The target was TDP-4-oxo-6-deoxy-alpha-D-glucose-3,4-oxoisomerase from Methylobacterium.

Target sequence: MQLIRGVEILNYRTHVDDRGKLAAFDEFDNIPFPPRRVFFLKVDDPDRTRGGHANSCDEFIMPLSGSVLVEVDNGRECCSVHLDTRDRALWIKSGIVINLREFESNTVLLICASASYRDTRHFDHPQPHLFMADDFV

Starting minibinder sequence: MIVEESEFRLQLFGNELTVRIKRERASPGSKKSDPIVEVDVEFDPANAERRSRRTQNAIAIELIELGLAIFERLTAEEN

Co-folded model of the target and the binder:
């Protein structure tokens, strides 16, 4: 489901057992790009913010526990979405400015990126030509 | 502000992985640090594009499980 152009909500059947382990992904709703980076972040401080830039790659973001407010800006529209552990993730295409705010205490995020850290460029403003290029191929 | 950082290289399923483990101070004066486990996989870009979707999904799941196992061990050591 498209939230704004360049940002989609994905639905997954994921389970975290009592020890925080992932149980399964639904193969047909799996990550929409081959990941080059996978990282886990635990945030204890609700005043912590992250992001403030656009990346030259795609990202997949899903909370494994807790919750976060995700703000996205494609250069024409801005939107916010509250993510929690209820089978929803965001696909954020290249060129989208993202901010993460209002973390619930002890929130854990899974983040996958389509490029390595060394190959990722950061931009202070939306780069519509990046996610729109995918539309014209 | 980074409090601690280390890096490892591993071989898994014919791929070289770079694992970075960081802890960042949550705020000035805080005793807590946010653990970050990053698994960075170096593929030949041409090979990545030629792999089937099923193979790509299997690799992604293995990366997630590896990162989660490291992350759980790291957080368990804190308490």
């Amino acid at each position: 489901m498209q939230l704004i152009r360049g940002v989609e909500i994905l639905n997954y059947r994921t389970h975290v057992d009592d020890r925080g382990k992932l149980a399964a992904f639904d193969e047909f709703d799996n990550i929409p790009f081959p990941p080059r980076r996978v990282f886990f972040l635990k945030v204890d401080d609700p005043d912590r913010t992250r992001g403030g830039h656009a990346n030259s790659c795609d990202e997949f973001i899903m909370p494994l526990s807790g919750s976060v407010l995700v703000e996205v800006d494609n250069g024409r529209e801005c939107c916010s979405v509250h993510l929690d552990t209820r089978d929803r993730a965001l696909w954020i295409k290249s060129g989208i400015v993202i901010n993460l705010r209002e973390f619930e205490s002890n929130t854990v995020l899974l983040i996958c990126a389509s490029a390595s850290y060394r190959d990722t460029r950061h931009f202070d403003h939306p780069q519509p030509h990046l996610f729109m290029a995918d539309d014209f191929v | 502000m980074i409090v601690e950082e280390s890096e490892f290289r591993l071989q898994l399923f014919g791929n070289e992985l770079t694992v970075r483990i960081k802890r960042e101070r949550a705020s000035p004066g805080s005793k807590k640090s946010d653990p970050i486990v990053e698994v960075d996989v170096e593929f030949d870009p041409a090979n990545a594009e030629r792999r089937s979707r099923r193979t790509q999904n299997a690799i992604a799941i293995e990366l997630i499980e590896l990162g989660l196992a490291i992350f759980e061990r790291l957080t368990a050591e804190e308490n």

All structures and effects on binding described here were computed, and none was measured.

## Variant 1: Asp34→His

Asp34, in a binder loop, only grazed target Lys42 and Asp44. Replacing it with histidine reduced predicted binding. His34 lay against target Asp45, a contact that did not explain the loss.

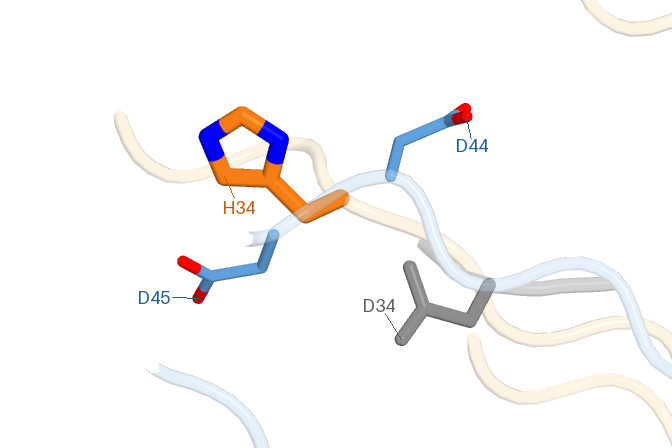
Asp34→His near target Asp44 and Asp45, with the old side chain gray, the new one orange and target residues blue. Dashes in these pictures mark polar contacts in a single prediction; the text follows the consensus of the predictions, so the two can differ.

## Variant 2: Ala60→Met

Ala60, on the binder's helix, rested against target Pro35. With methionine, predicted binding was essentially unchanged, and alanine stayed. Met60 reached target Phe28, Val38, Leu110 and Cys112, but the binder shifted, separating its Ile64 from target Val38 and its Leu68 from target Phe40. The packing gained and lost may have balanced out.

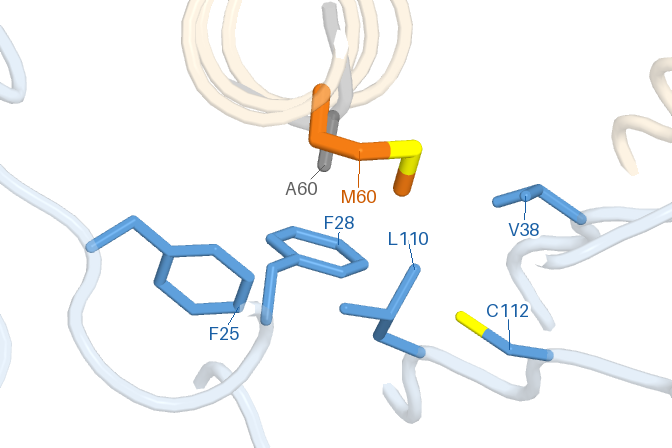
Ala60→Met among target Phe25, Phe28, Val38, Leu110 and Cys112.

## Variant 3: Asp34→Pro

Proline replaced the loop aspartate that brushed target Lys42 and Asp44. The variant was inferior to the starting design by the score. Pro34 scarcely reached target Asp44, and its ring may have constrained the loop unfavorably.

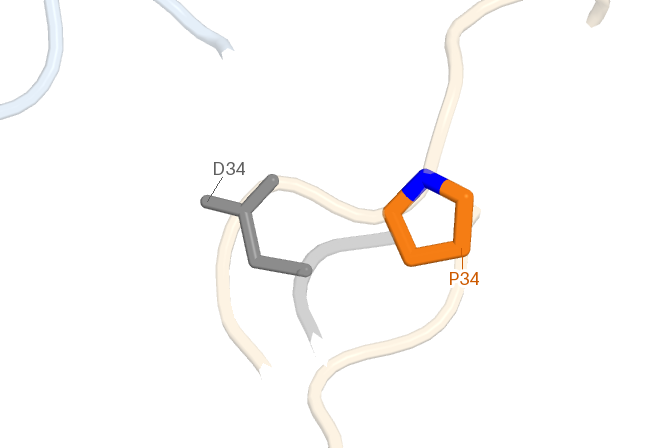
Asp34→Pro, with no target residue close enough to draw.

## Variant 4: Asp34→Ile

The same aspartate, in marginal contact with target Lys42 and Asp44, became isoleucine. Predicted binding stayed about level, and the replacement was not kept. Ile34 made no lasting target contact, suggesting that the aspartate's own contacts contributed little.

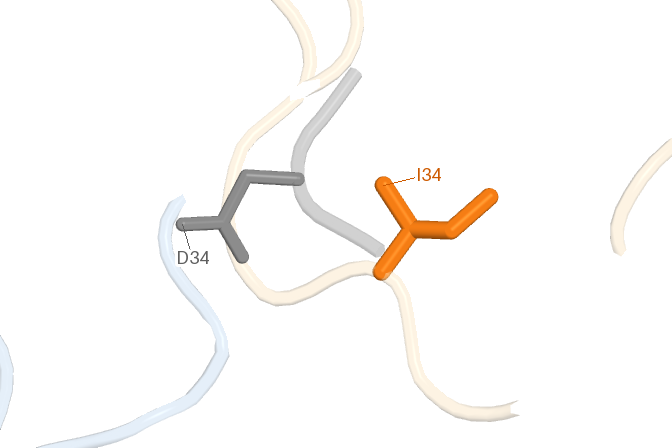
Asp34→Ile, with no target residue within drawing range.

## Variant 5: Gly67→Arg

Gly67, on the binder's helix, lay just within reach of target Phe40. Arginine brought a predicted loss. The complex could not be modelled reliably, but a long, charged side chain plausibly lacked room where the helix approached the aromatic ring.

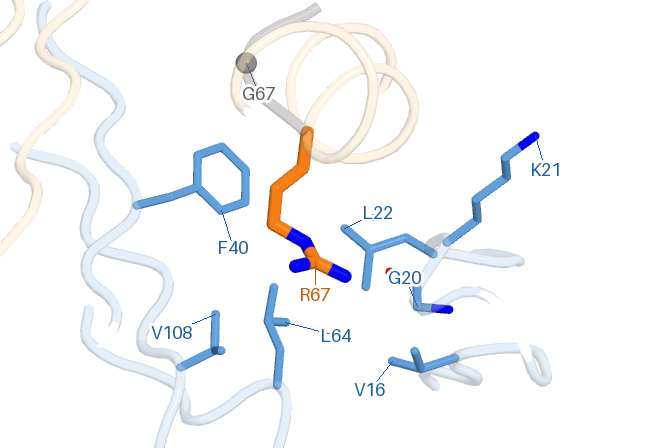
Gly67→Arg laid onto the earlier pose, near target Leu22, Phe40 and Val108.

## Variant 6: Ile61→Arg

Ile61, also on the helix, had no consistent contact with the target. Arginine improved predicted binding, making this the best design so far. Arg61 lay against target Phe28, while binder Asp34 gained a backbone hydrogen bond to target Lys42, and binder Pro45 and Ala48 met target Ser116 and Arg36, respectively. Arginine's length probably let it cover the ring while keeping its charge near solvent.

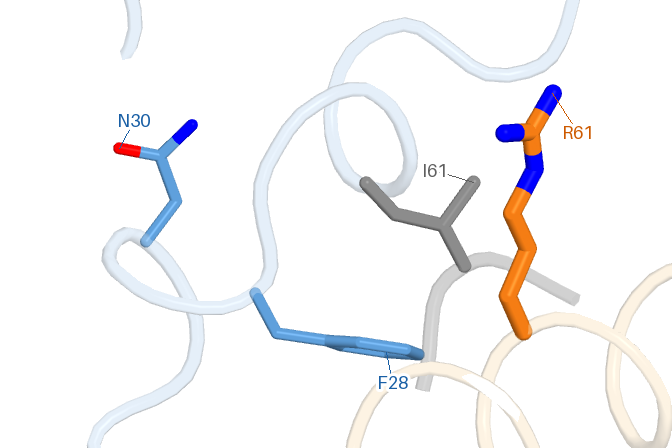
Ile61→Arg beside target Phe28 and Asn30.

## Variant 7: Val39→Ile

Val39, on the binder's third strand, shared a backbone hydrogen bond with target Phe40. Isoleucine was inferior by the score to the best design so far. It kept that bond and added packing against Phe40, but binder Arg20 lost target Tyr117, and binder Ser33 lost its hydrogen bond to target Lys42. Even one extra carbon may have disturbed the fit.

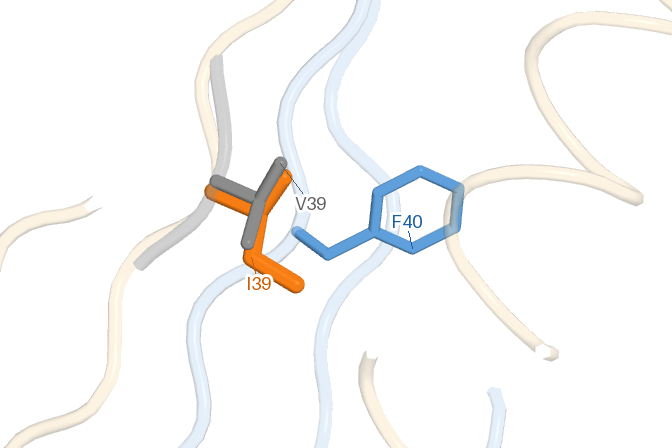
Val39→Ile beside target Phe40.

## Variant 8: Ile64→Asn

From the binder's helix, Ile64 contacted target Phe25, Phe28 and Val38. Asparagine caused a large predicted loss. No dependable binding arrangement emerged, probably because this hydrophobic patch offered a polar amide few hydrogen-bond partners in exchange for water.

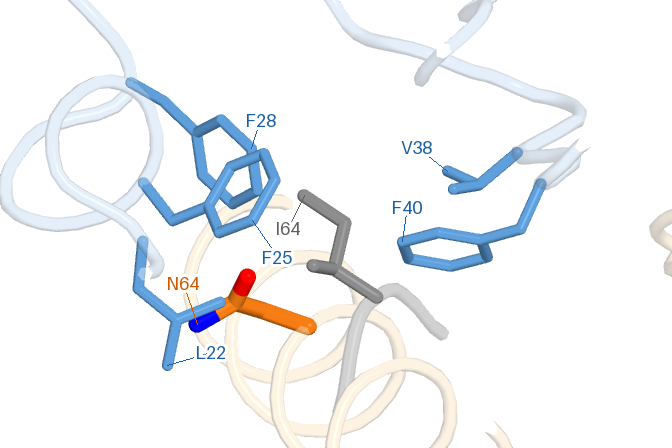
Ile64→Asn laid onto the earlier pose, near target Phe25, Phe28, Val38 and Phe40.

## Variant 9: Pro45→Asp

Pro45, in the loop after the binder's third strand, touched target Ser116. Aspartate gave a predicted gain and was carried forward with Arg61. Asp45 only skimmed target Arg36, and binder Phe43 stopped packing against that arginine. The contacts left the gain unexplained, though charge attraction or a freer loop may have contributed.

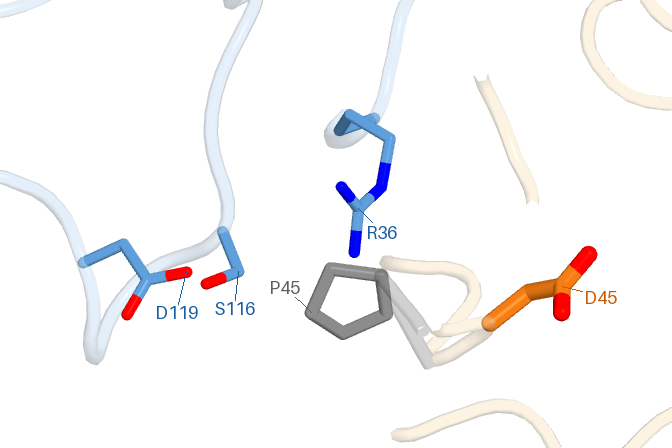
Pro45→Asp near target Arg36, Ser116 and Asp119.

## Variant 10: Gly67→Phe

Phenylalanine replaced the helix glycine that grazed target Phe40. Predicted binding was greatly reduced. Phe67 did meet Phe40, but binder Arg20 and Ser33 lost their contacts with target Tyr117 and Lys42, respectively. Taken with the arginine result, this suggested that bulk here kept the helix from seating closely.

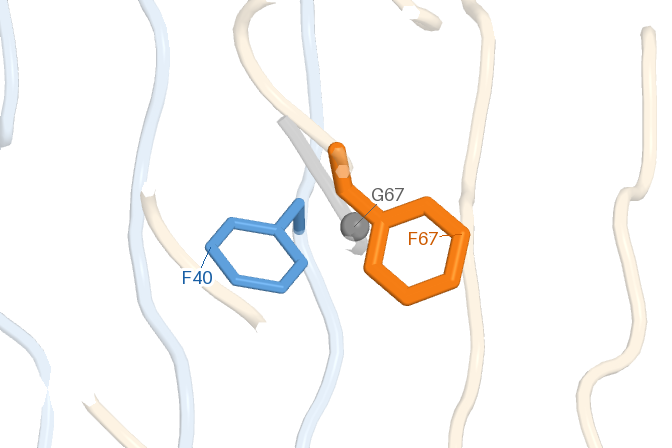
Gly67→Phe beside target Phe40.

## Variant 11: Phe43→Asp

Phe43, on the third strand, bonded to target Arg36 through its backbone. A predicted loss followed its replacement with aspartate. Asp43 kept one hydrogen bond to Arg36 but lost the one joining their backbones, and the binder moved. Aspartate is a poor strand former and may have frayed the pairing despite its complementary charge.

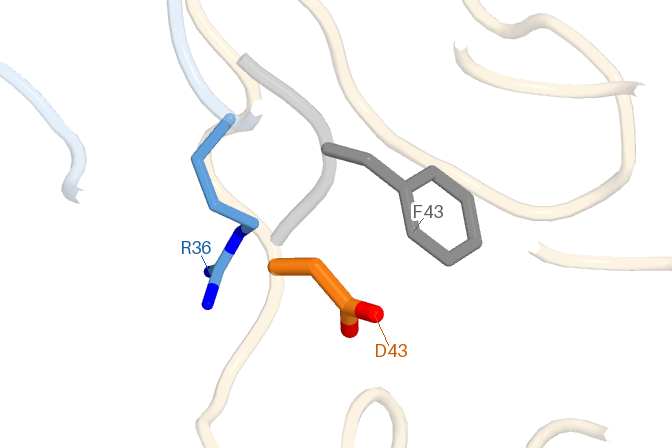
Phe43→Asp beside target Arg36.

## Variant 12: Val39→Tyr

Tyrosine replaced the strand valine whose backbone paired with target Phe40. By the score, the variant was far inferior. The pairing survived and the helix gained contacts, but the links to target Tyr117 and Lys42 lost with isoleucine disappeared again. The larger loss with a larger side chain was consistent with limited space.

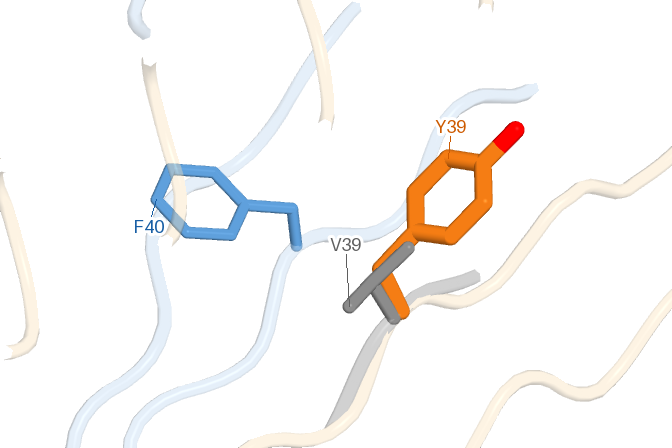
Val39→Tyr beside target Phe40.

## Variant 13: Glu42→Lys

Glu42, on the third strand, formed a salt bridge with target Arg37, touched target Ser116 and hydrogen-bonded to the backbone of target Tyr117. Lysine reduced predicted binding. Lys42 found no stable partner and the binder shifted, probably because reversing the charge turned attraction to Arg37 into repulsion.

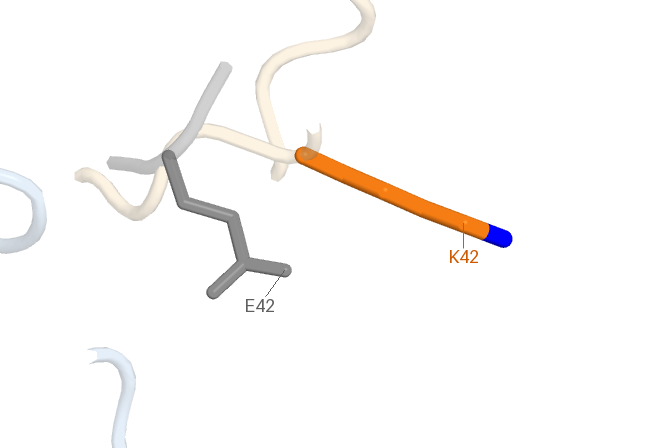
Glu42→Lys, with no target residue near enough to show.

## Variant 14: Ser33→Gln + Val39→Arg + Phe43→Ile

Binder loop residue Ser33 hydrogen-bonded to target Lys42, Asp44 and Asn106, while binder Val39 and Phe43 paired with the backbones of target Phe40 and Arg36. Together, the replacements produced a large predicted loss. Gln33 had no regular partner, and the strand slipped in register, pairing Arg39 with target Lys42 and Ile43 with target Val38. The slip may have outweighed a new salt bridge from Arg39 to target Asp44, but no single replacement could be blamed.

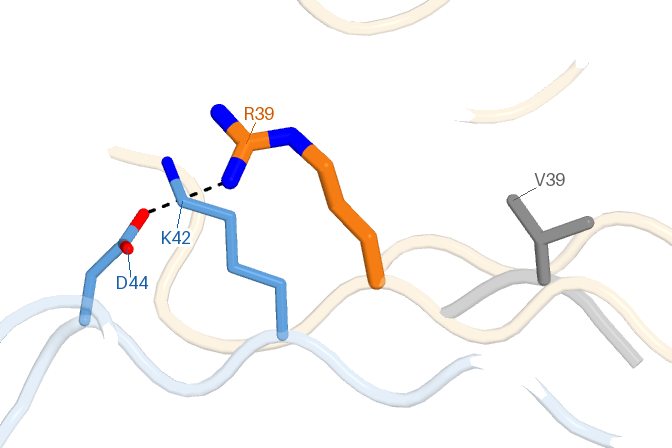
Val39→Arg in the combined variant, near target Lys42 and Asp44.

## Variant 15: Ala48→Leu

Ala48, in the loop before the binder's helix, touched target Arg36. Leucine was superior by the score and joined Arg61 and Asp45 in the best design so far. Leu48 spanned target Pro34 and Arg36, and binder Glu49 gained a salt bridge with Arg36. The longer side chain likely covered more of the proline ring and the arginine's nonpolar stem.

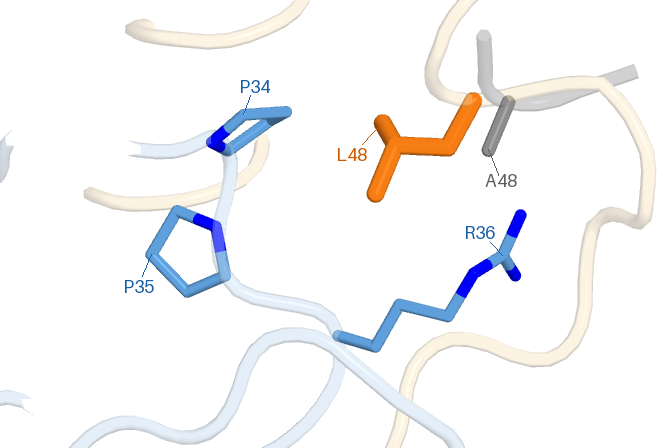
Ala48→Leu near target Pro34, Pro35 and Arg36.

## Variant 16: Glu16→Thr + Asp40→Glu + Ile64→Phe

Glu16, on the binder's second strand, had no persistent target contact. Binder Asp40 formed a salt bridge with target Arg37 and touched target Phe39, while binder Ile64 contacted target Phe25 and Val38. Predicted binding was improved, and all three replacements were kept.

Thr16 remained without a partner, and Glu40 kept the aspartate's contacts while adding packing against Arg37. Phe64 met target Phe25, Phe28, Phe40 and Leu110, and binder Asn57 gained contacts with target Phe28 and Asp29. Fuller occupation of the aromatic patch was a plausible reason, although no variant isolated it.

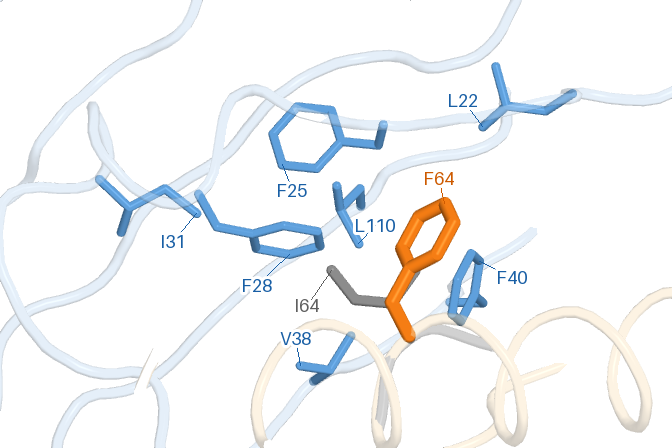
Ile64→Phe among target Phe25, Phe28, Val38, Phe40 and Leu110.

## The resulting design

Variant 16 was the best overall and far superior to the start by the score. It carried Glu16→Thr + Asp40→Glu + Pro45→Asp + Ala48→Leu + Ile61→Arg + Ile64→Phe, and its interface was predicted with confidence.

Final sequence: MIVEESEFRLQLFGNTLTVRIKRERASPGSKKSDPIVEVEVEFDDANLERRSRRTQNAIARELFELGLAIFERLTAEEN

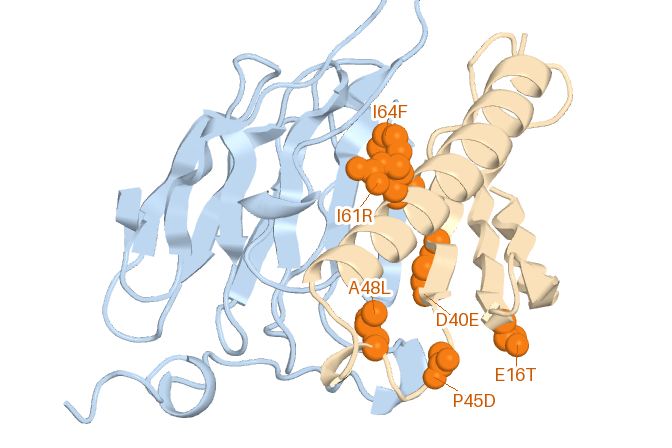
The final complex, with the target pale blue, the binder pale orange and side chains that differ from the start as orange spheres.

## What the predictions favored

The predictions favored a binder whose residues 35 to 43 paired, backbone to backbone, with the target from Asp44 to Arg36, beside a helix covering the target's hydrophobic patch. That helix did best with a large nonpolar residue at 64, arginine at 61 against target Phe28, and glycine at 67. Its Leu63, Leu68 and Phe71 also covered the patch but were never varied.

Around target Arg36 and Arg37, the favored design placed acidic side chains at binder positions 40, 42, 45 and 49, with leucine at 48 reaching target Pro34. The predictions disfavored binder residues larger than valine at 39, bulk at 67, asparagine at 64, lysine at 42, aspartate at 43, and histidine or proline at 34.